User: A tryptophan sits on a helix amid the binding site on my target, the calponin-homology domain of mouse filamin-B. How does my nanobody meet it?

Target: KIQQNTFTRWCNEHLKCVNKRIGNLQTDLSDGLRLIALLEVLSQKRMHHKYHQRPTFRQMKLENVSVALEFLDHESIKLVSIDSKAIVDGNLKLILGLVWTLILHYS

Starting nanobody: ELQLVESGGGLVQAGGSLTVSCAASGRTFSDLYLAWSRQAPGKERELVAGINTDGRTIYADTVKGRFTISRDNAKNTLYLQMNSLKPEDTAMYYCAALYVSDGPGPYWELYWGQGTQVTVSG

A model of the two together, with the target as the first chain:
């Protein structure tokens, strides 16, 4: 869809300075690493908590995404309707809503 | 070119209700991602609520259960119904729209209205 392609391009504009890329927005945020990288680029800050550099298991992926969502809460983005399970499982509609939130906050 | 015009702001007592509206023109309204943001004096602009092209909604935690975002595609109008208002809801409220394109030129364009002031006293 046009929305997915556009939001993917927006993310990649920011991620290229850290040599990361999203090919499929629905699946590529599932381990939390590119979401964390995007947030650190957008905010110019670091995550508040440690996270898994090699998240091979689902629980590790959930924990990484949770670190990212907690960071957003600290950034005065107080949207709590998006949870880590939705991102890890590739819920595209919720992922697009998250990216829309980031566009609004950091633009 | 998309134009956004907010209206309906005003002074309201704490515990009261108010609806603000945003009229859009210049693009196909049903294709827009829409949102309300607000900015209180001395604070950063913050997202209040969003509504996707398919009608699905997102709310800031501070307003969930009190505010309702809605869209009327026939009238090209975005609404924010604000109930149980608190003094901390006092802010300039801005309508925002994202137009998404796959053609030549910018792939996305973010538009803001001029804002409408909401003041909650008491």

Advisor: That is target Trp100, numbering each chain sequentially rather than by an antibody scheme. Binder Tyr33 and Ala35 in CDR1 rest against it, while CDR3 lies along the target's first helix. All structures here are models, and the effects on binding are predicted from them, not measured.

User: Take that design as the incumbent, the best so far. What does the binder mutant Arg56Lys + Tyr59Phe + Leu110Phe do?

Advisor: In CDR2, Arg56 hydrogen-bonds to the backbone of target Lys93, and Tyr59 grazes target Lys78 and Leu79. In CDR3, Leu110 brushes target Ile103, Leu104 and Ser107. The mutant ranks lower. It has no reliable pose, so a lost arginine hydrogen bond is only a possible cause.

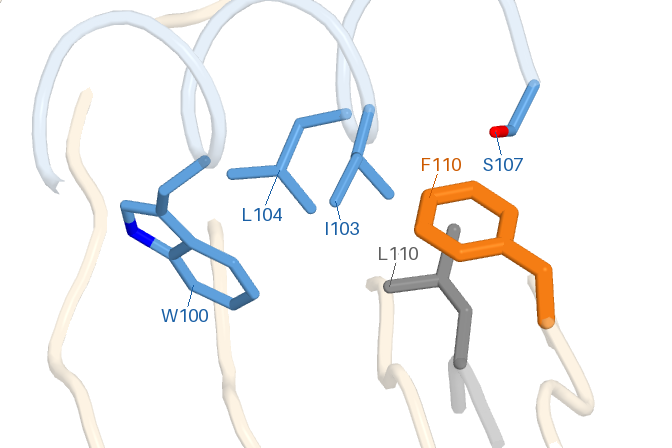
Leu110Phe beside target Ile103, Leu104 and Ser107, with the old side chain gray, the new one orange and target residues blue. Throughout, dashed lines are the polar contacts of just the one model drawn; the text goes by what most predictions agree on, which may be fewer bonds.

User: What about Val100Ala + Asp102Phe + Tyr107Val?

Advisor: All three are in CDR3: Val100 touches target Ile2 and Thr6, Asp102 target Ile2, and Tyr107 target Arg9. The modelled interaction gets weaker. The new contacts are uncertain, but shrinking two side chains may leave that helix less covered.

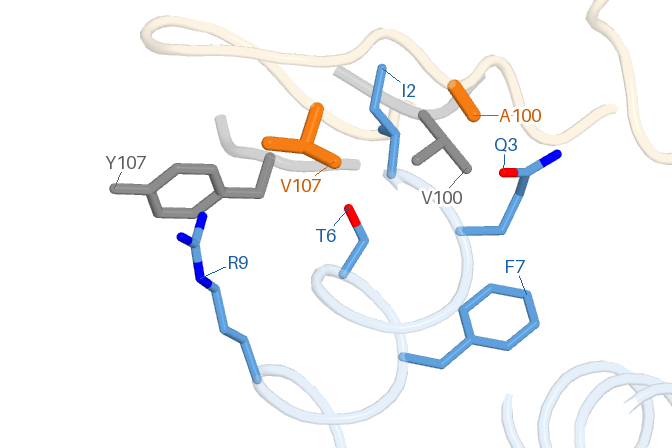
Tyr107Val and Val100Ala, overlaid on the earlier pose, near target Ile2, Thr6 and Arg9.

User: And Tyr33Asp alone?

Advisor: Tyr33 lies against target Gln3, Phe7 and Trp100. This mutant ranks worse and cannot be placed with confidence. A carboxylate probably pays too much for shedding water beside two aromatic rings.

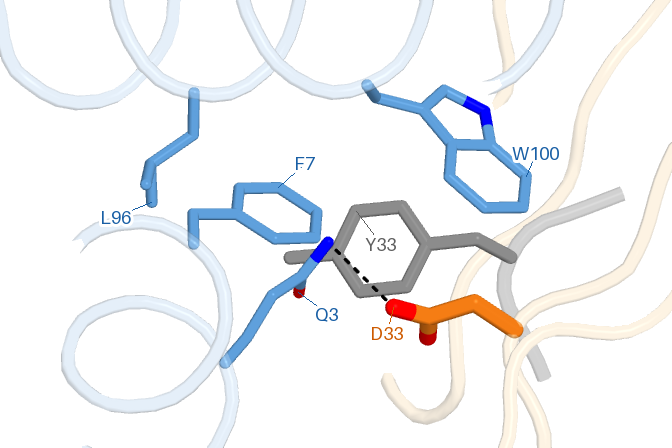
Tyr33Asp among target Gln3, Phe7 and Trp100.

User: How does Asn52Leu + Asp54Glu + Leu110Val fare?

Advisor: In CDR2, Asn52 just reaches target Trp100 and Asp54 has no steady partner, while Leu110 skims the target around Leu104. The combination ranks lower. Without a dependable pose, the contacts do not explain why.

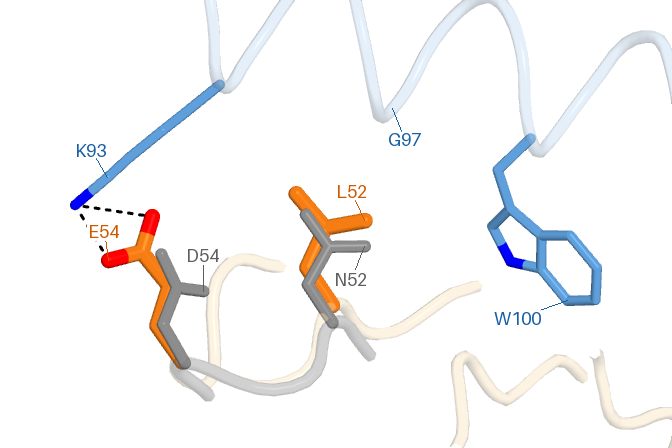
Asn52Leu and Asp54Glu near target Lys93, Gly97 and Trp100.

User: What does Leu98Phe do?

Advisor: Leu98, in CDR3, presses against target Phe7. With the edit, the predicted interaction weakens and the pose is unresolved. Both side chains are hydrophobic, so size or shape is the likely problem.

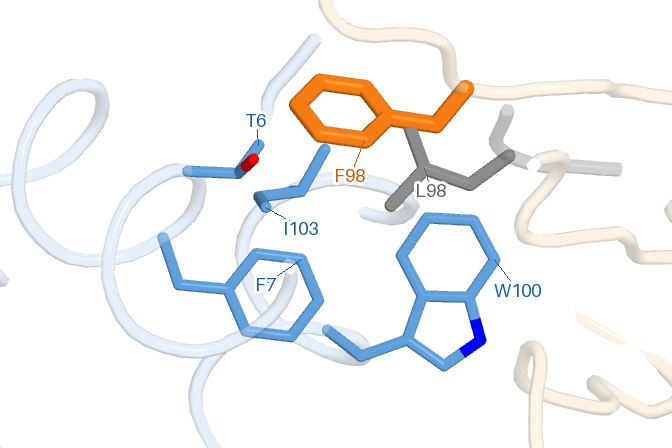
Leu98Phe beside target Phe7, Trp100 and Ile103.

User: And Tyr33Asn + Ala35Phe + Tyr59Asn?

Advisor: Tyr33 covers the target's Phe7 and Trp100, Ala35 fits against its Trp100 and Leu104, and Tyr59 skirts its Lys78 loop. This ranks far worse, with no trustworthy pose. Crowding at binder position 35 or polarity at 33 could contribute, but the edits cannot be separated.

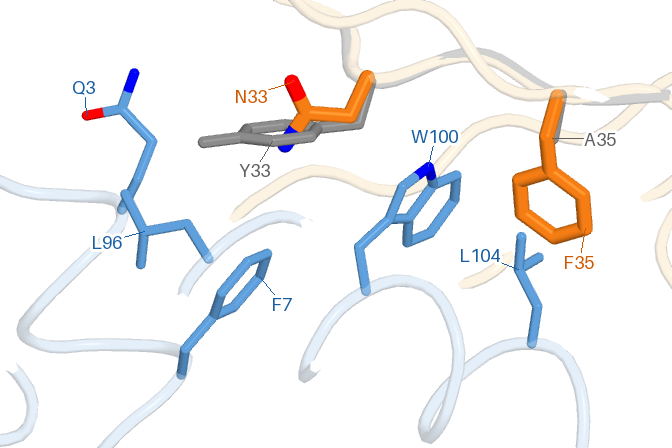
Tyr33Asn and Ala35Phe, overlaid on the earlier pose, near target Phe7, Trp100 and Leu104.

User: What about Leu34Val + Ile58Pro + Leu98Arg?

Advisor: Leu34 in CDR1 grazes target Trp100, Ile58 in CDR2 grazes target Ser81 and Thr101, and Leu98 meets target Phe7. The modelled interaction gets much weaker. No clear pose emerges, though arginine might bury a charge in a nonpolar patch and proline might distort the backbone.

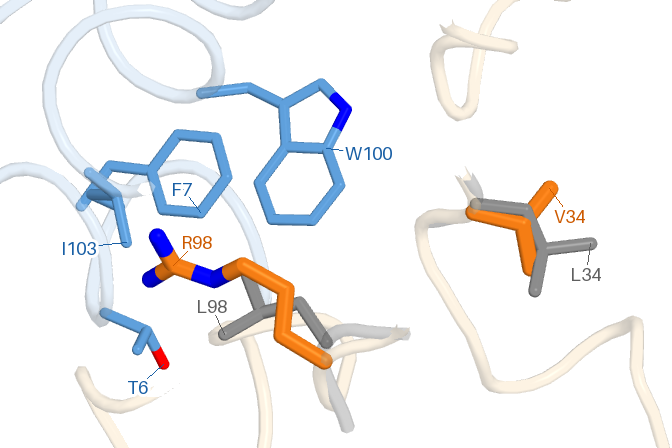
Leu98Arg and Leu34Val, overlaid on the earlier pose, near target Phe7 and Trp100.

User: How about Leu34Met + Arg56Ser + Tyr107Glu?

Advisor: Leu34 sits at the edge of target Trp100, Arg56 bonds to target Lys93, and Tyr107 leans on target Arg9. The ranking is about level, so the starting design remains the incumbent. Glu107 adds a salt bridge to target Arg9, Ser56 loses steady contact, and Met34 stays marginal. Gain and loss may cancel.

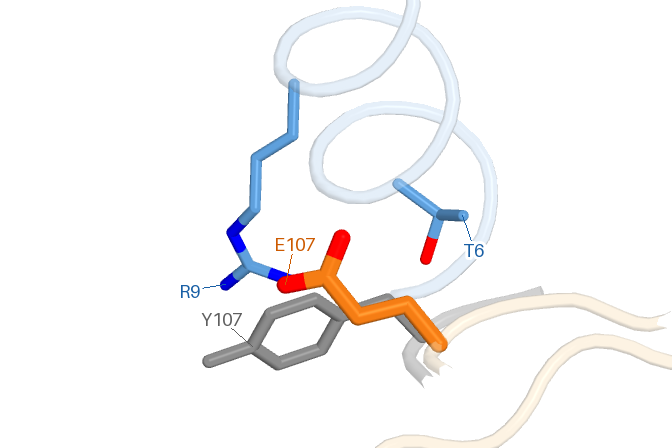
Tyr107Glu beside target Thr6 and Arg9.

User: And Leu98Val?

Advisor: This shortens the side chain that reaches target Phe7. It ranks lower, and its placement is uncertain. Since the larger phenylalanine also loses ground, the spot seems to suit leucine's particular length and shape.

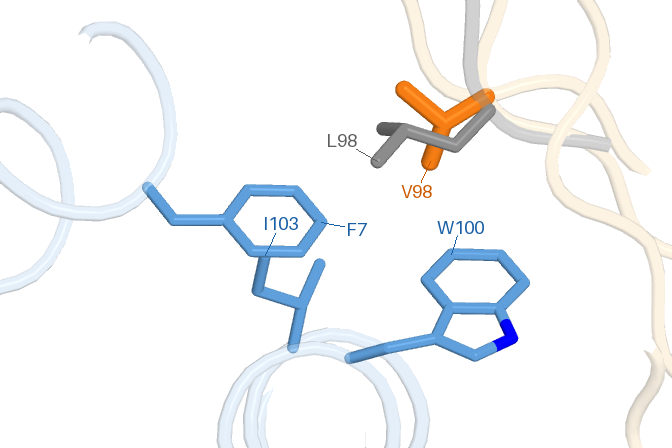
Leu98Val, overlaid on the earlier pose, near target Phe7, Trp100 and Ile103.

User: What happens with Asn52Leu + Tyr59Met + Trp108Phe?

Advisor: Asn52 and Tyr59 only graze the target, at Trp100 and the Lys78 loop, whereas Trp108 in CDR3 rests on target Thr6 and Trp10. The mutant ranks higher and becomes the incumbent. Phe108 contacts target Trp10 and Ile103, Leu52 brushes target Lys93, Gly97 and Trp100, and Met59 brushes target Val80. The smaller ring may fit better between the helices, though no edit is isolated. Asn52Leu also appears in an earlier losing mutant, so its company matters.

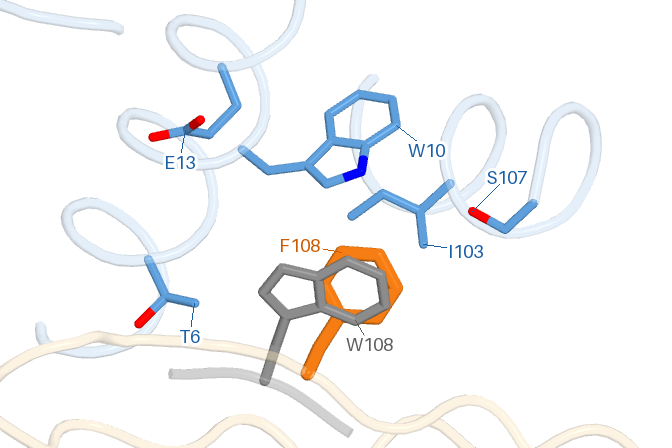
Trp108Phe among target Thr6, Trp10 and Ile103.

User: From there, what of Tyr33Pro + Met59Tyr + Phe108Tyr?

Advisor: Tyr33 still meets target Gln3, Phe7 and Trp100, Met59 is just within reach of target Val80, and Phe108 spans target Trp10 and Ile103. The result ranks worse. A hydroxyl at binder position 108 might be awkward to bury, but there is no reliable pose to support that.

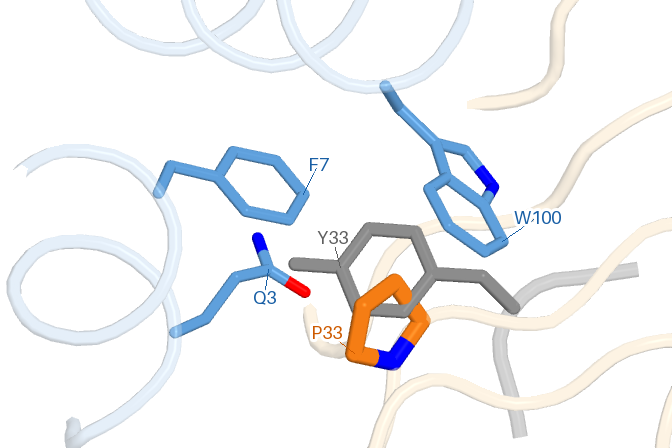
Tyr33Pro beside target Gln3, Phe7 and Trp100.

User: And Tyr33Phe + Arg56Val + Ser101Asp?

Advisor: Tyr33 has those same partners, Arg56 now lies along target Lys93 and Leu94, and Ser101 in CDR3 makes a backbone hydrogen bond with target Thr6. The modelled interaction gets stronger, and all three edits carry forward. Phe33 keeps the ring's contacts, while Val56 and Asp101 only graze target Lys93 and Thr6, respectively. Binder Met59 gains a backbone-to-backbone hydrogen bond with target Val80. That bond, or a less polar ring, may outweigh the lost contacts.

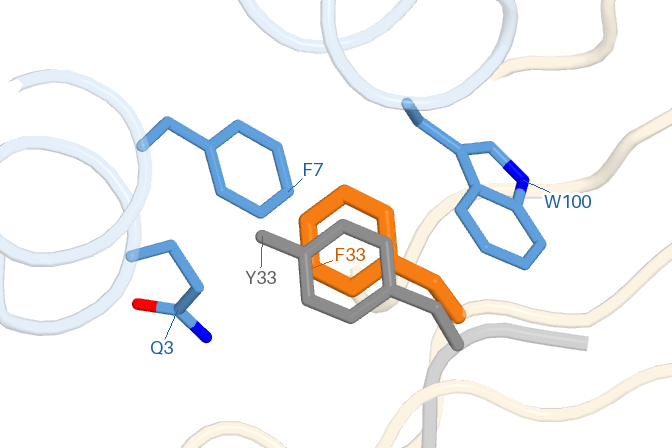
Tyr33Phe beside target Gln3, Phe7 and Trp100.

User: What does Met59Tyr do by itself?

Advisor: Met59 holds target Val80 through its backbone. The ranking is essentially unchanged, and the incumbent keeps methionine. Tyr59 preserves the bond, which plausibly explains the tie. Backbone hydrogen bonds also appear from binder Leu34 to target Trp100 and from binder Gly105 to target Arg9, without evident benefit.

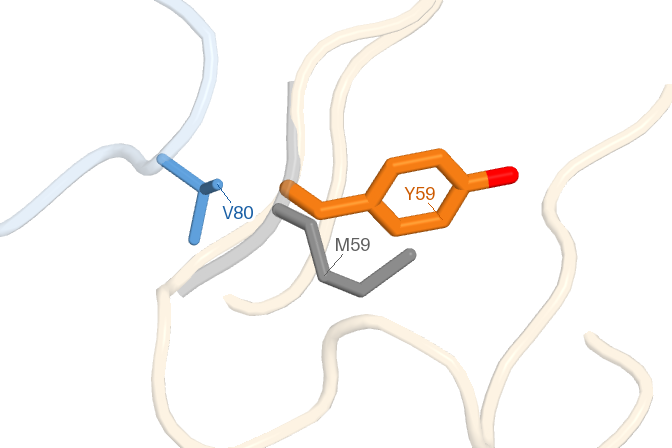
Met59Tyr beside target Val80.

User: How about Phe33Pro + Leu34Gly + Met59Trp?

Advisor: Phe33 contacts target Gln3, Phe7 and Trp100, Leu34 hardly reaches that tryptophan, and Met59 pairs with target Val80. This ranks better and takes over as incumbent. Pro33 retains its predecessor's partners, Gly34 makes a backbone hydrogen bond to target Trp100, and Trp59 both bonds to and lies against target Val80. Binder Ala35 gains contact with target Leu104, and binder Leu52 with target Gln3 and Leu96, although binder Asp54 loses a salt bridge to target Lys93.

Proline and glycine may reshape CDR1 so that neighbouring residues settle closer. The earlier, lower-ranking Pro33 mutant lacks the glycine, but it differs elsewhere too.

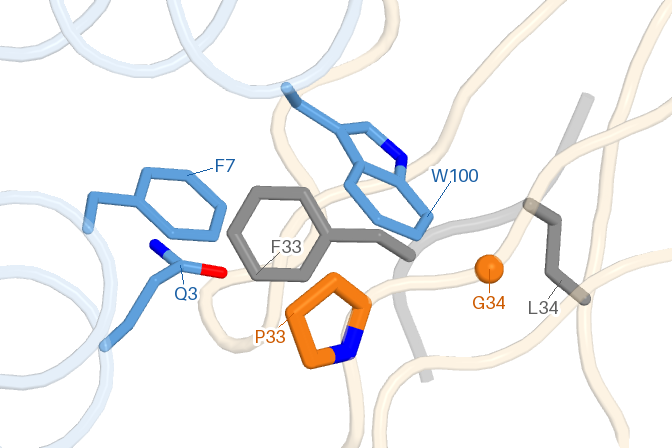
Phe33Pro and Leu34Gly beside target Gln3, Phe7 and Trp100.

User: And Gly34Arg + Val56Gln + Phe108Thr?

Advisor: Gly34 bonds to target Trp100, Val56 rests on target Lys93, and Phe108 now sits against target Thr6. The predicted interaction weakens. Arg34 keeps the backbone bond, Gln56 adds a hydrogen bond to the backbone of target Lys93, and binder Leu98 reaches target Ile103. However, Thr108 scarcely meets target Thr6 and Trp10, and binder Asp61 loses its backbone bond with target Lys78. Losing the ring and that pairing may outweigh the gains.

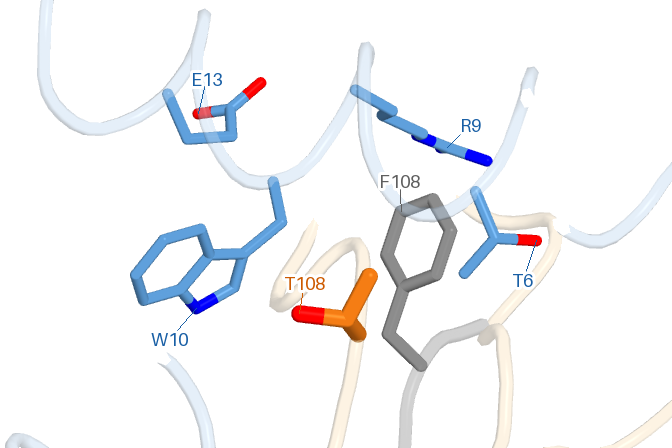
Phe108Thr near target Thr6, Arg9 and Trp10.

User: What about Trp59Tyr?

Advisor: Trp59 lies against target Val80 and pairs with its backbone. The mutant ranks higher, making it the incumbent. Tyr59 keeps the hydrogen bond but gives up the packing, so the contacts do not explain the gain. Perhaps the smaller ring is easier to accommodate.

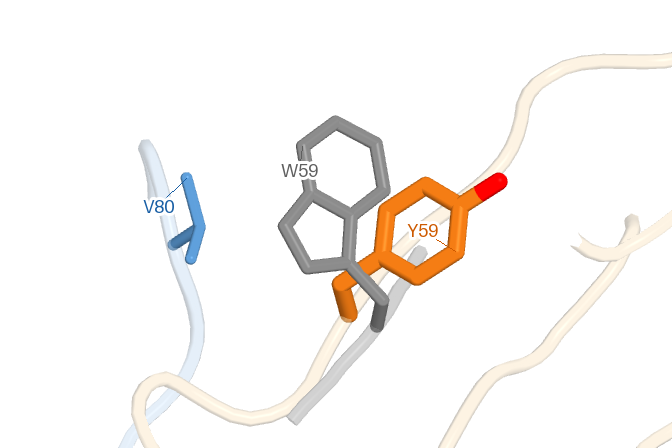
Trp59Tyr beside target Val80.

User: How does Gly34Val + Ile51Leu + Tyr59Ile fare?

Advisor: Gly34 and Tyr59 make backbone bonds to target Trp100 and Val80, respectively, and Ile51 in CDR2 grazes target Trp100. It ranks lower. Val34 keeps its bond, Leu51 has no steady contact, and Ile59 loses its pairing. In the binder framework, Asp61 lets go of target Lys78, and Lys64 of target Val80. Release of this target loop probably costs more than is gained by new packing against target Arg9, Ile103 and Leu104.

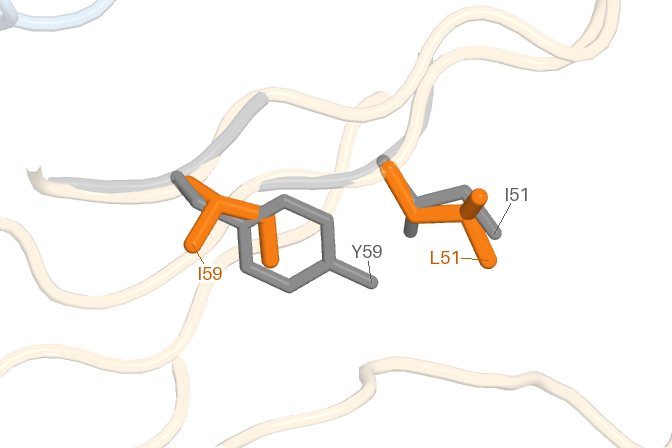
Tyr59Ile and Ile51Leu, with the old binder overlaid on the new pose and no target residue close enough to draw.

User: And Ala35Gln + Tyr59Asp + Leu98Ile?

Advisor: Ala35 nestles against target Trp100 and Leu104, Tyr59 pairs with target Val80, and Leu98 contacts target Phe7 and Trp100. The mutant ranks far worse, and its pose is undetermined. Glutamine may be too large for alanine's space, and isoleucine may branch in an unsuitable place, but the aspartate could contribute too.

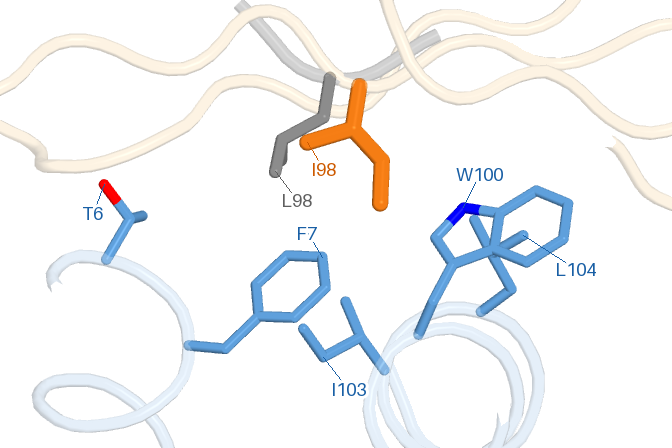
Leu98Ile among target Phe7, Trp100 and Ile103.

User: Which design is best overall?

Advisor: The incumbent produced by Trp59Tyr, which ranks far better than the start. Its net edits are Tyr33Pro + Leu34Gly + Asn52Leu + Arg56Val + Ser101Asp + Trp108Phe, with position 59 back at tyrosine.

Final nanobody: ELQLVESGGGLVQAGGSLTVSCAASGRTFSDLPGAWSRQAPGKERELVAGILTDGVTIYADTVKGRFTISRDNAKNTLYLQMNSLKPEDTAMYYCAALYVDDGPGPYFELYWGQGTQVTVSG

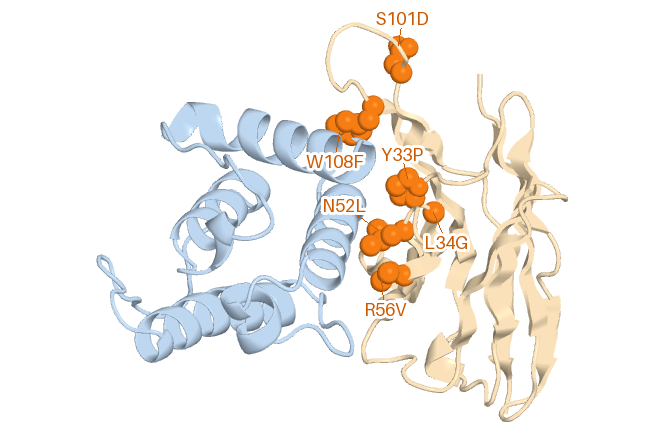
The final complex, with the target pale blue, the binder pale orange and side chains that differ from the start as orange spheres.

User: So what does this target want from a binder?

Advisor: The predictions favor closely fitted nonpolar side chains around target Trp100, Phe7 and Leu104. The binder supplies Pro33, a small Ala35, Leu52 and Leu98, with a backbone hydrogen bond from Gly34. Along the first helix, binder Val100 covers target Ile2 and Thr6, and the aromatic Phe108 covers target Thr6 and Trp10. At the target's loop, they favor backbone pairing of binder Tyr59 with target Val80 and binder Asp61 with target Lys78. Tyrosine at 59 roughly matches methionine in one background and outranks tryptophan in another.

Single edits argue against aspartate at binder position 33 and against phenylalanine or valine at 98. Combined edits suggest, less firmly, avoiding bulk at 35, a small polar residue at 108, and changes that loosen the loop pairing. An added salt bridge or hydrogen bond does not by itself guarantee stronger predicted binding.